User: What surface does this nanobody cover on its target, the 2-amino-4-hydroxy-6-hydroxymethyldihydropteridine diphosphokinase from Thiofilum?

Target: MDENVERHLVYIGLGSNLGDSVTILRSALATLRSHSAIDTLRVSRLYRSKPIGPQNQPDYWNAVASFYTTLTPEVVLALLLAIEKQQGRERESSVRWGARTLDLDILLYEQCIMSTATLTIPHPYLTARAFVVYPLLDLDPKLVLPTGEALTNYLPSLQEQASTLEISAFTL

Starting nanobody: EVKLVESGGGLVQPGGSLRLSCAASGSVFSLKYMGWYRQTPGKQRDLVADILITGDADYGDSVKGRFTISRDNTKNTVYLQMNSLKPEDTAVYYCYGRYGRFGDYWGQGTQVTVSS

In silico complex, binder last:
């Protein structure tokens, strides 16, 4: 049986605002890089943003990664959730507002548009957050959404958010 | 705007059962993470149980074997079946939901009282 297995380009968001966030993000990326189903992982610059909401929350550290995979969107979701769980959370401590160790989110999966019980692709907040759009443009400055619209079309609406977004000196 | 609305709390005798439910309204997509936390006066909120969008569940040590969490992603609703209730389970139970880095949501809380 001769089967051609296509590789799919996937973009994911990575974020952390609890613990040693740079180390947490580097560990998540290392896990992805070493995974047998993930090929050609690229990572954006690392960004730091001010929290939205309560003023006492730590800053968020944000990046985007891209990779090729033969995995379906649902299996990619399961993989990302397993990595989040492996990084853990404070199992012996109370939940604090805004405190999180690691978030991994599917942003794009090829030109796929889907909405199921477990997945919405493109990510519903993709074009509404500077901390998503700017790192995506690091990886592809000419990125075109599945709608046919250039991602750069959203930059004017994000100027205020962008003013609080800092590029980190740390490399992922 | 996403809002979480709890129901099912109340007064029950030791050894009894309650079922809590929590619906997320105002969202057209499933929350990645839903769960229940509880709080007694003067203490921080403690994890009771949580459940990922995939159905994977995790429990606090004091409730393992007695409580079961489940969810219906099409209704964006989480449930907590509480069996073999003890006086130390008395607390305000808060529904919690999370959509990655884009939002945390808390319910107003529902009182559970286990008393003879």
């Amino acid at each position: 049986m001769d089967e051609n297995v296509e590789r799919h380009l996937v973009y994911i968001g990575l974020g952390s605002n609890l613990g040693d966030s740079v180390t947490i993000l580097r560990s998540a990326l290392a896990t992805l890089r070493s995974h047998s189903a993930i090929d050609t992982l690229r990572v954006s610059r690392l960004y730091r943003s001010k929290p939205i909401g309560p003023q006492n929350q730590p800053d968020y550290w944000n990046a985007v990664a891209s990779f090729y995979t033969t995995l379906t969107p649902e299996v990619v979701l399961a993989l990302l959730l397993a990595i989040e769980k492996q990084q853990g959370r404070e199992r012996e401590s109370s939940v604090r507002w805004g405190a999180r160790t690691l978030d991994l989110d599917i942003l794009l999966y090829e030109q796929c548009i889907m909405s199921t019980a477990t997945l919405t692709i493109p990510h519903p907040y993709l074009t509404a957050r500077a901390f998503v759009v700017y790192p995506l443009l690091d990886l592809d400055p000419k990125l075109v959404l599945p709608t046919g619209e250039a991602l750069t079309n959203y930059l004017p609406s994000l100027q205020e958010q962008a003013s609080t977004l800092e590029i980190s000196a740390f490399t992922l | 705007e996403v809002k979480l609305v709890e129901s099912g709390g109340g007064l029950v005798q030791p050894g009894g059962s309650l079922r809590l439910s929590c619906a997320a309204s105002g969202s057209v997509f499933s929350l990645k993470y839903m769960g229940w936390y509880r709080q007694t006066p003067g203490k921080q909120r403690d994890l009771v149980a949580d459940i990922l969008i995939t159905g994977d569940a995790d429990y606090g040590d004091s409730v393992k074997g007695r409580f079961t969490i489940s969810r219906d992603n099409t209704k964006n609703t989480v449930y907590l079946q509480m069996n073999s209730l003890k006086p130390e389970d008395t607390a305000v139970y808060y529904c919690y939901g999370r959509y990655g880095r884009f939002g945390d949501y808390w319910g107003q809380g529902t009182q559970v009282t286990v008393s003879s």

Advisor: It covers the target's acidic strand residues Asp103 and Asp105, a helix bearing Leu81 and Glu84, an arginine-rich loop from Arg89 to Arg100, and an aromatic patch around His123, Tyr125 and Phe131. Every structure and binding outcome here is computed, not measured. Numbering is sequential along each chain and follows no antibody scheme.

User: What does Y99H/F102M do?

Advisor: Binder Tyr99 and Phe102 share target His123 and Tyr125, with Phe102 also reaching Arg129, Phe131 and Val132. Predicted affinity is essentially unchanged, so the starting design remains the baseline. The nanobody shifts, and Met102 trades part of that patch for target Ile52 and Gly53, perhaps balancing the loss.

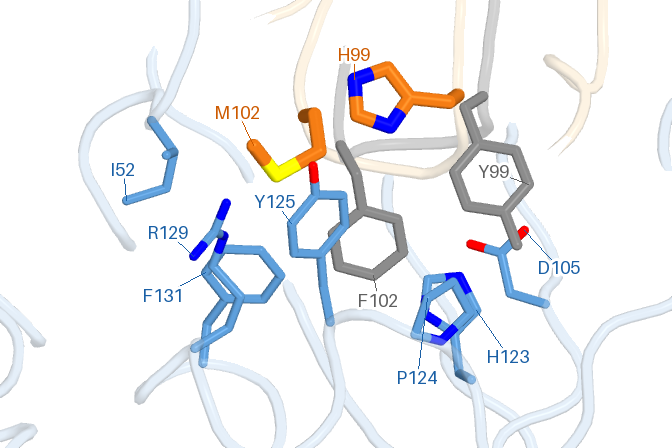
Y99H/F102M near target Ile52, His123 and Tyr125, with old side chains gray, new ones orange and target residues blue. These views use one predicted model apiece and draw its polar contacts as dashes; the text goes by what most predictions agree on, which may be fewer bonds.

User: And R98N/F102I?

Advisor: Binder Arg98 forms a salt bridge with target Asp103, while Phe102 covers the aromatic patch. This mutant is expected to reduce affinity. The bridge disappears and Ile102 keeps only target Tyr125 and Arg129; either loss could matter.

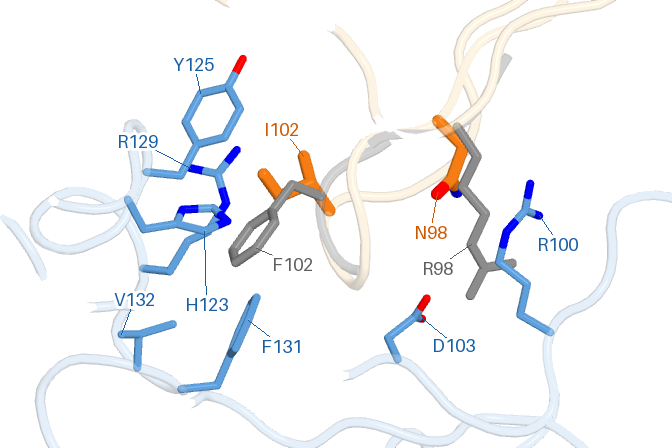
R98N/F102I near target Asp103, Tyr125 and Arg129.

User: What about D50T/D104P?

Advisor: Binder Asp50 and Asp104 pair with target Arg89 and Arg100, respectively. Reduced affinity is expected. Pro104 meets target Pro54, but that probably cannot repay the lost salt bridges.

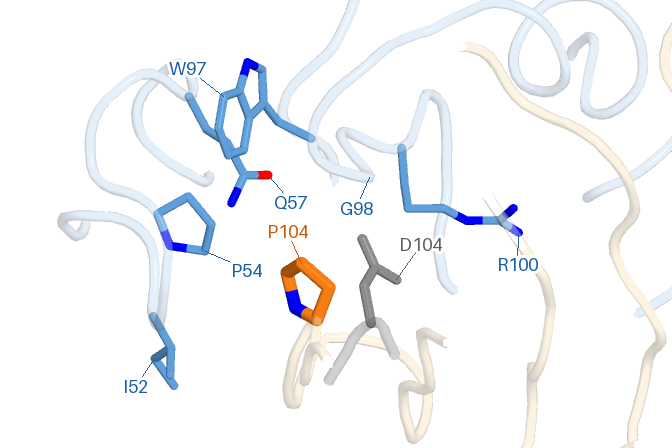
D104P near target Pro54 and Arg100.

User: How does R101I fare?

Advisor: Binder Arg101 lies against target Tyr60, Asp103 and Phe131 and hydrogen-bonds to Asn62. The substitution is expected to enhance affinity and enters the baseline. Ile101 reaches target Gly13 and Leu14, and its backbone hydrogen-bonds to Asp105. A compact hydrophobic side chain apparently fits these strands better, despite the nearby acids.

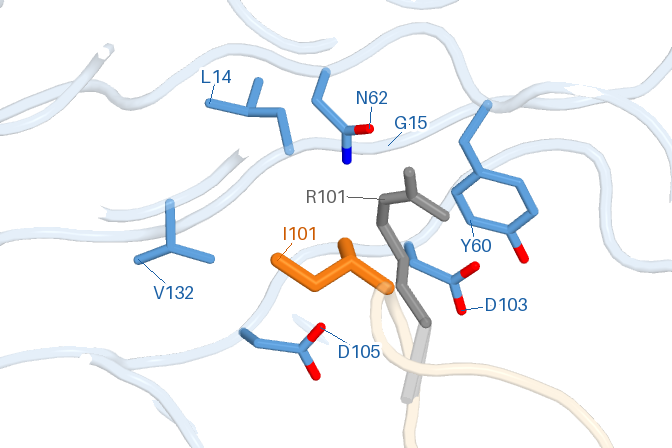
R101I near target Leu14, Tyr60, Asp103 and Asp105.

User: What happens with K32R/F102L?

Advisor: Binder Lys32 bridges target Glu84, Asp103 and Asp105, and Phe102 occupies the aromatic patch. Expected affinity falls sharply. Arg32 retains only the Asp105 bridge, while Leu102 loses target Phe131 and Val132. Preserving charge and hydrophobicity seems insufficient when the shapes change.

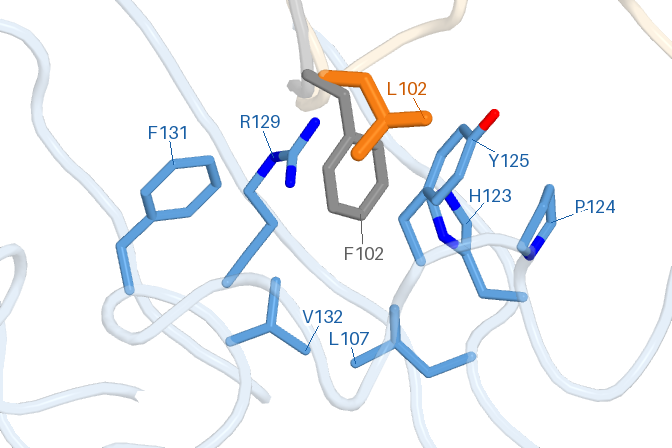
F102L near target Tyr125, Phe131 and Val132.

User: And Y33I/R98K?

Advisor: Binder Tyr33 hydrogen-bonds to target Glu84; Arg98 pairs with target Asp103 while touching Arg100. Together the substitutions are expected to enhance affinity, and both carry forward. Ile33 loses the hydrogen bond, but Lys98 keeps its bridge without touching Arg100, possibly easing repulsion. The binder framework also gains contacts with target Ser94, Arg96 and Trp97 in the arginine-rich loop. Neither substitution can take sole credit.

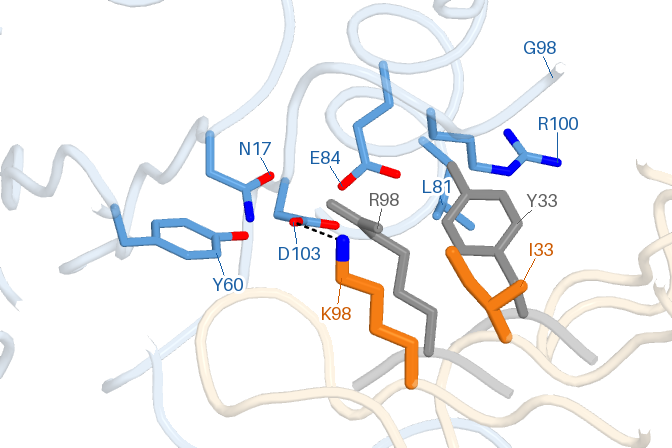
Y33I/R98K near target Glu84, Arg100 and Asp103.

User: What does Y96W do?

Advisor: Binder Tyr96 only grazes target Arg96. The change is expected to reduce affinity. The tryptophan merely brushes target Arg100, and framework contacts with the loop are lost, suggesting that its bulk disturbs their fit.

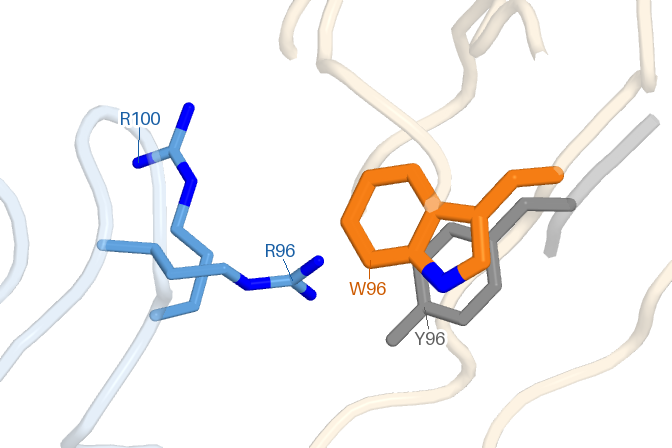
Y96W near target Arg96 and Arg100.

User: How about F29L/I101Y?

Advisor: Binder Phe29 rests on target Pro124, and Ile101 sits against the strands. A large reduction in affinity is predicted. Leu29 adds target Thr120, while Tyr101 spreads to target Gly15, Tyr60 and Val132, moving its backbone hydrogen bond from Asp105 to Asp103. The wider contact may reflect crowding, though either substitution could be responsible.

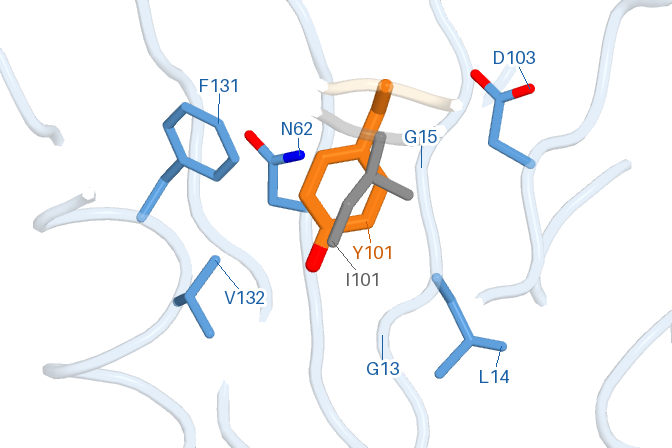
I101Y near target Gly15, Asp103 and Val132.

User: And S30I/Y105S?

Advisor: Binder Ser30 skims target Ala117, and Tyr105 has no lasting target contact. The pair is expected to reduce affinity. Ile30 settles against Ala117 and Ser105 stays unengaged. Some framework contacts vanish, but the local changes offer no clear explanation.

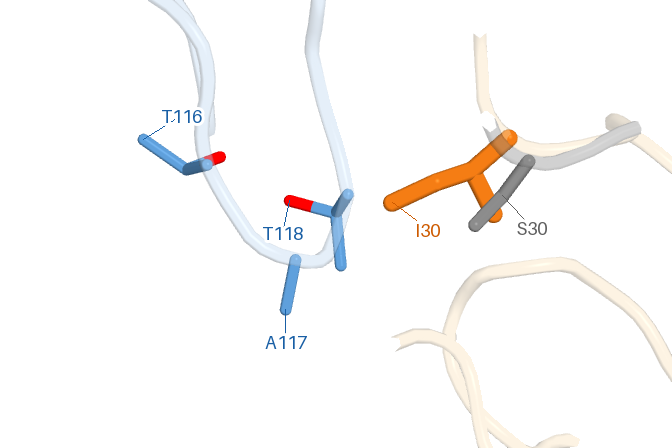
S30I near target Thr116, Ala117 and Thr118.

User: What about K32H?

Advisor: Binder Lys32 pairs with target Glu84 and Asp105 and hydrogen-bonds to the Leu104 backbone. Histidine is expected to reduce affinity greatly. It makes only a hydrogen bond to Asp105, probably being too short and too rarely charged to serve this acidic cluster.

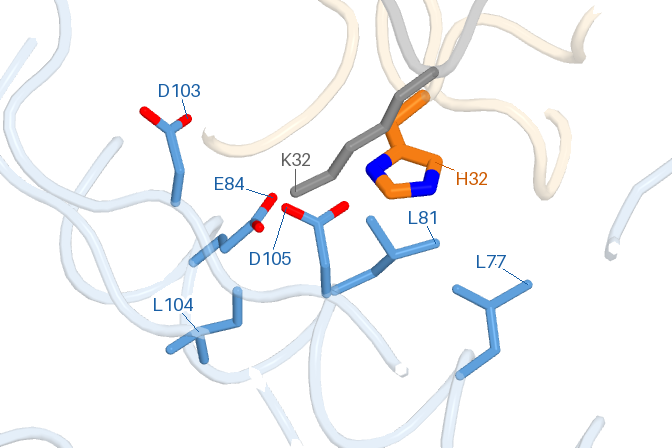
K32H near target Glu84, Leu104 and Asp105.

User: How does F29L/L52M fare?

Advisor: Binder Phe29 and Leu52 touch target Pro124 and Leu81, respectively. Predicted affinity drops steeply. Leu29 adds target Thr120 and Met52 adds target Lys85, yet framework contacts with the loop are lost. Both mutants containing F29L do badly, hinting that the ring matters, but neither isolates it.

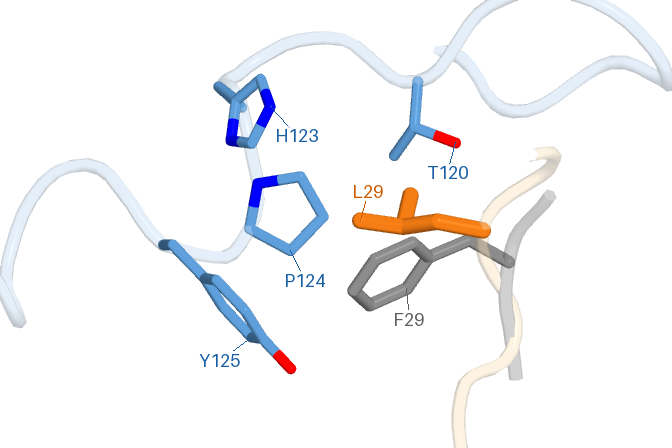
F29L near target Thr120 and Pro124.

User: And D58Y?

Advisor: Binder Asp58 forms a salt bridge with target Arg89. This substitution is expected to reduce affinity substantially. Tyr58 lies against target Arg91 instead and the nanobody shifts, suggesting that the charge pair anchors it.

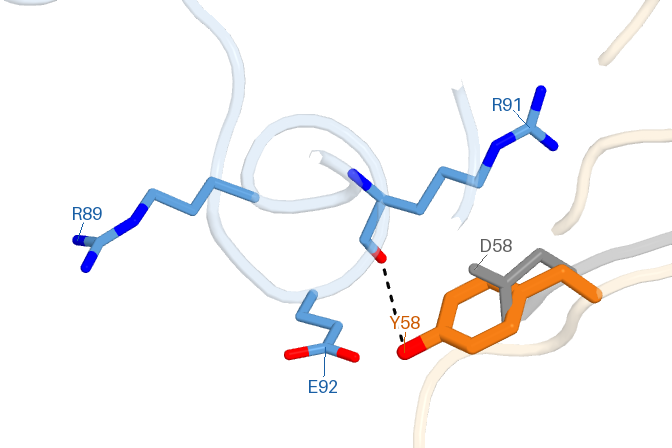
D58Y near target Arg89, Arg91 and Glu92.

User: What happens with F29W?

Advisor: Binder Phe29 leans on target Pro124. Lower affinity is expected. Trp29 also reaches target Tyr125, but framework contacts with the loop fall away, perhaps because the larger ring is hard to accommodate.

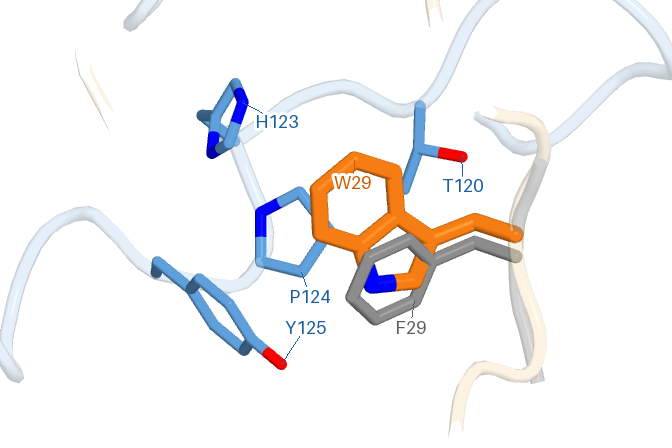
F29W near target Pro124 and Tyr125.

User: And F102W?

Advisor: Binder Phe102 nestles among target Leu107, Val132 and the aromatic patch. The mutant is expected to reduce affinity. Trp102 gains target Leu126 and a hydrogen bond to His123 but loses Phe131. With the smaller replacements also covering less of the patch, phenylalanine seems the closest fit.

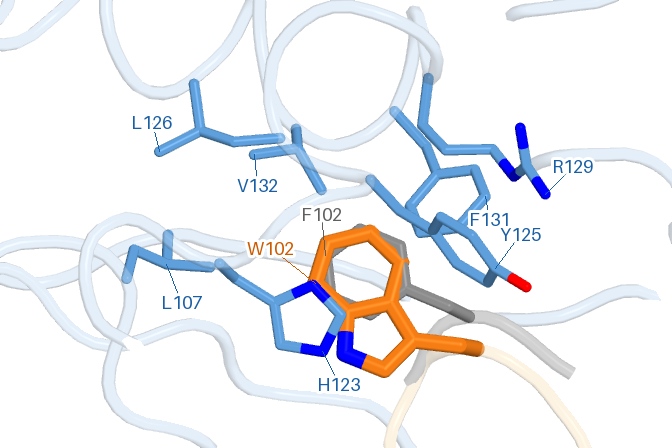
F102W near target His123, Leu126 and Phe131.

User: What does Y99G/G100D do?

Advisor: Binder Tyr99 touches target Tyr125, while Gly100 grazes target Tyr60, Asp103 and Asp105. Greatly reduced affinity is predicted. Gly99 loses contact, Asp100 hydrogen-bonds to target His123, and the nanobody moves. Removing a ring and placing an acid near other acids may both contribute.

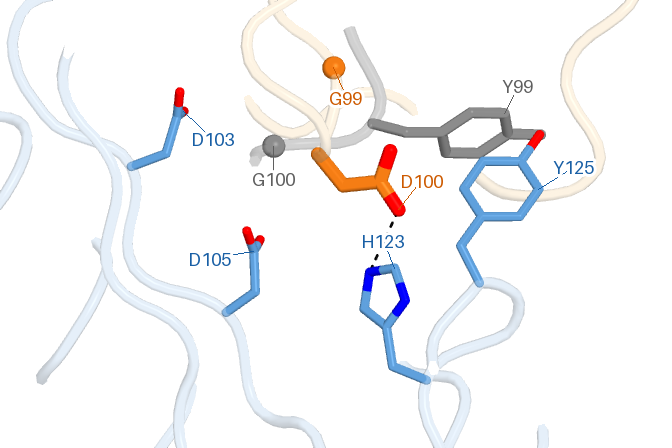
Y99G/G100D near target Asp103, Asp105, His123 and Tyr125.

User: How about I33Y/L52S?

Advisor: Binder Ile33 hardly reaches target Arg100, and Leu52 rests against target Leu81. This mutant is expected to enhance affinity and becomes the baseline. The restored Tyr33 hydrogen-bonds to target Glu84 and lies against Arg100, while Ser52 just brushes Leu81. Tyrosine's contacts may help, in which case the earlier gain came despite Y33I, but neither position is changed alone.

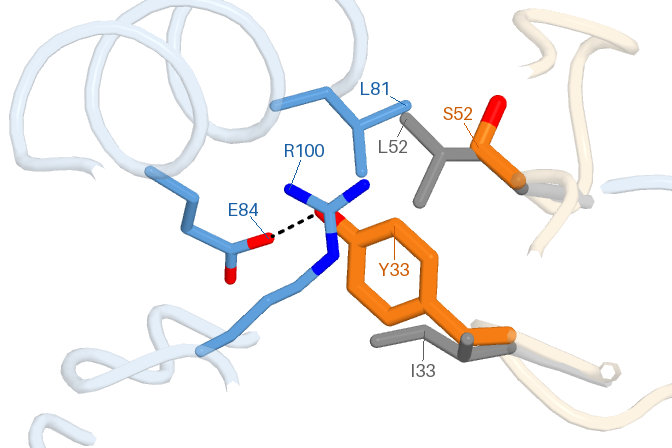
I33Y/L52S near target Leu81, Glu84 and Arg100.

User: Which design is best overall?

Advisor: It carries L52S/R98K/R101I, with a confidently modelled interface and far higher predicted affinity than the start.

Its sequence: EVKLVESGGGLVQPGGSLRLSCAASGSVFSLKYMGWYRQTPGKQRDLVADISITGDADYGDSVKGRFTISRDNTKNTVYLQMNSLKPEDTAVYYCYGKYGIFGDYWGQGTQVTVSS

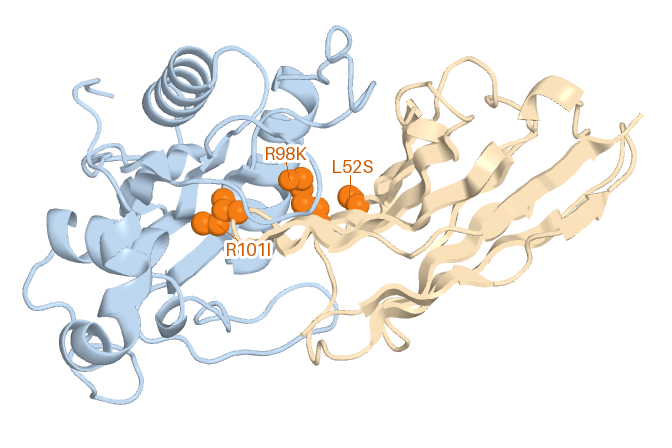
The final complex, with the target pale blue, the binder pale orange and side chains differing from the start as orange spheres.

User: What does this target want from a binder?

Advisor: The predictions favor lysines at binder positions 32 and 98 facing the target's acidic cluster, and aspartates at 58, and probably 50 and 104, facing its arginine-rich loop. They favor compact, hydrophobic Ile101 against the strands and Phe102 in the aromatic patch, flanked by binder Phe29 and Tyr99. Binder Tyr33 and a small Ser52 work as a pair beside the helix.

They disfavor removing the charge at binder position 32 or 58, and enlarging 29, 96 or 102 to tryptophan. Extra local contacts tend not to pay when the framework loses its hold on the target's loop.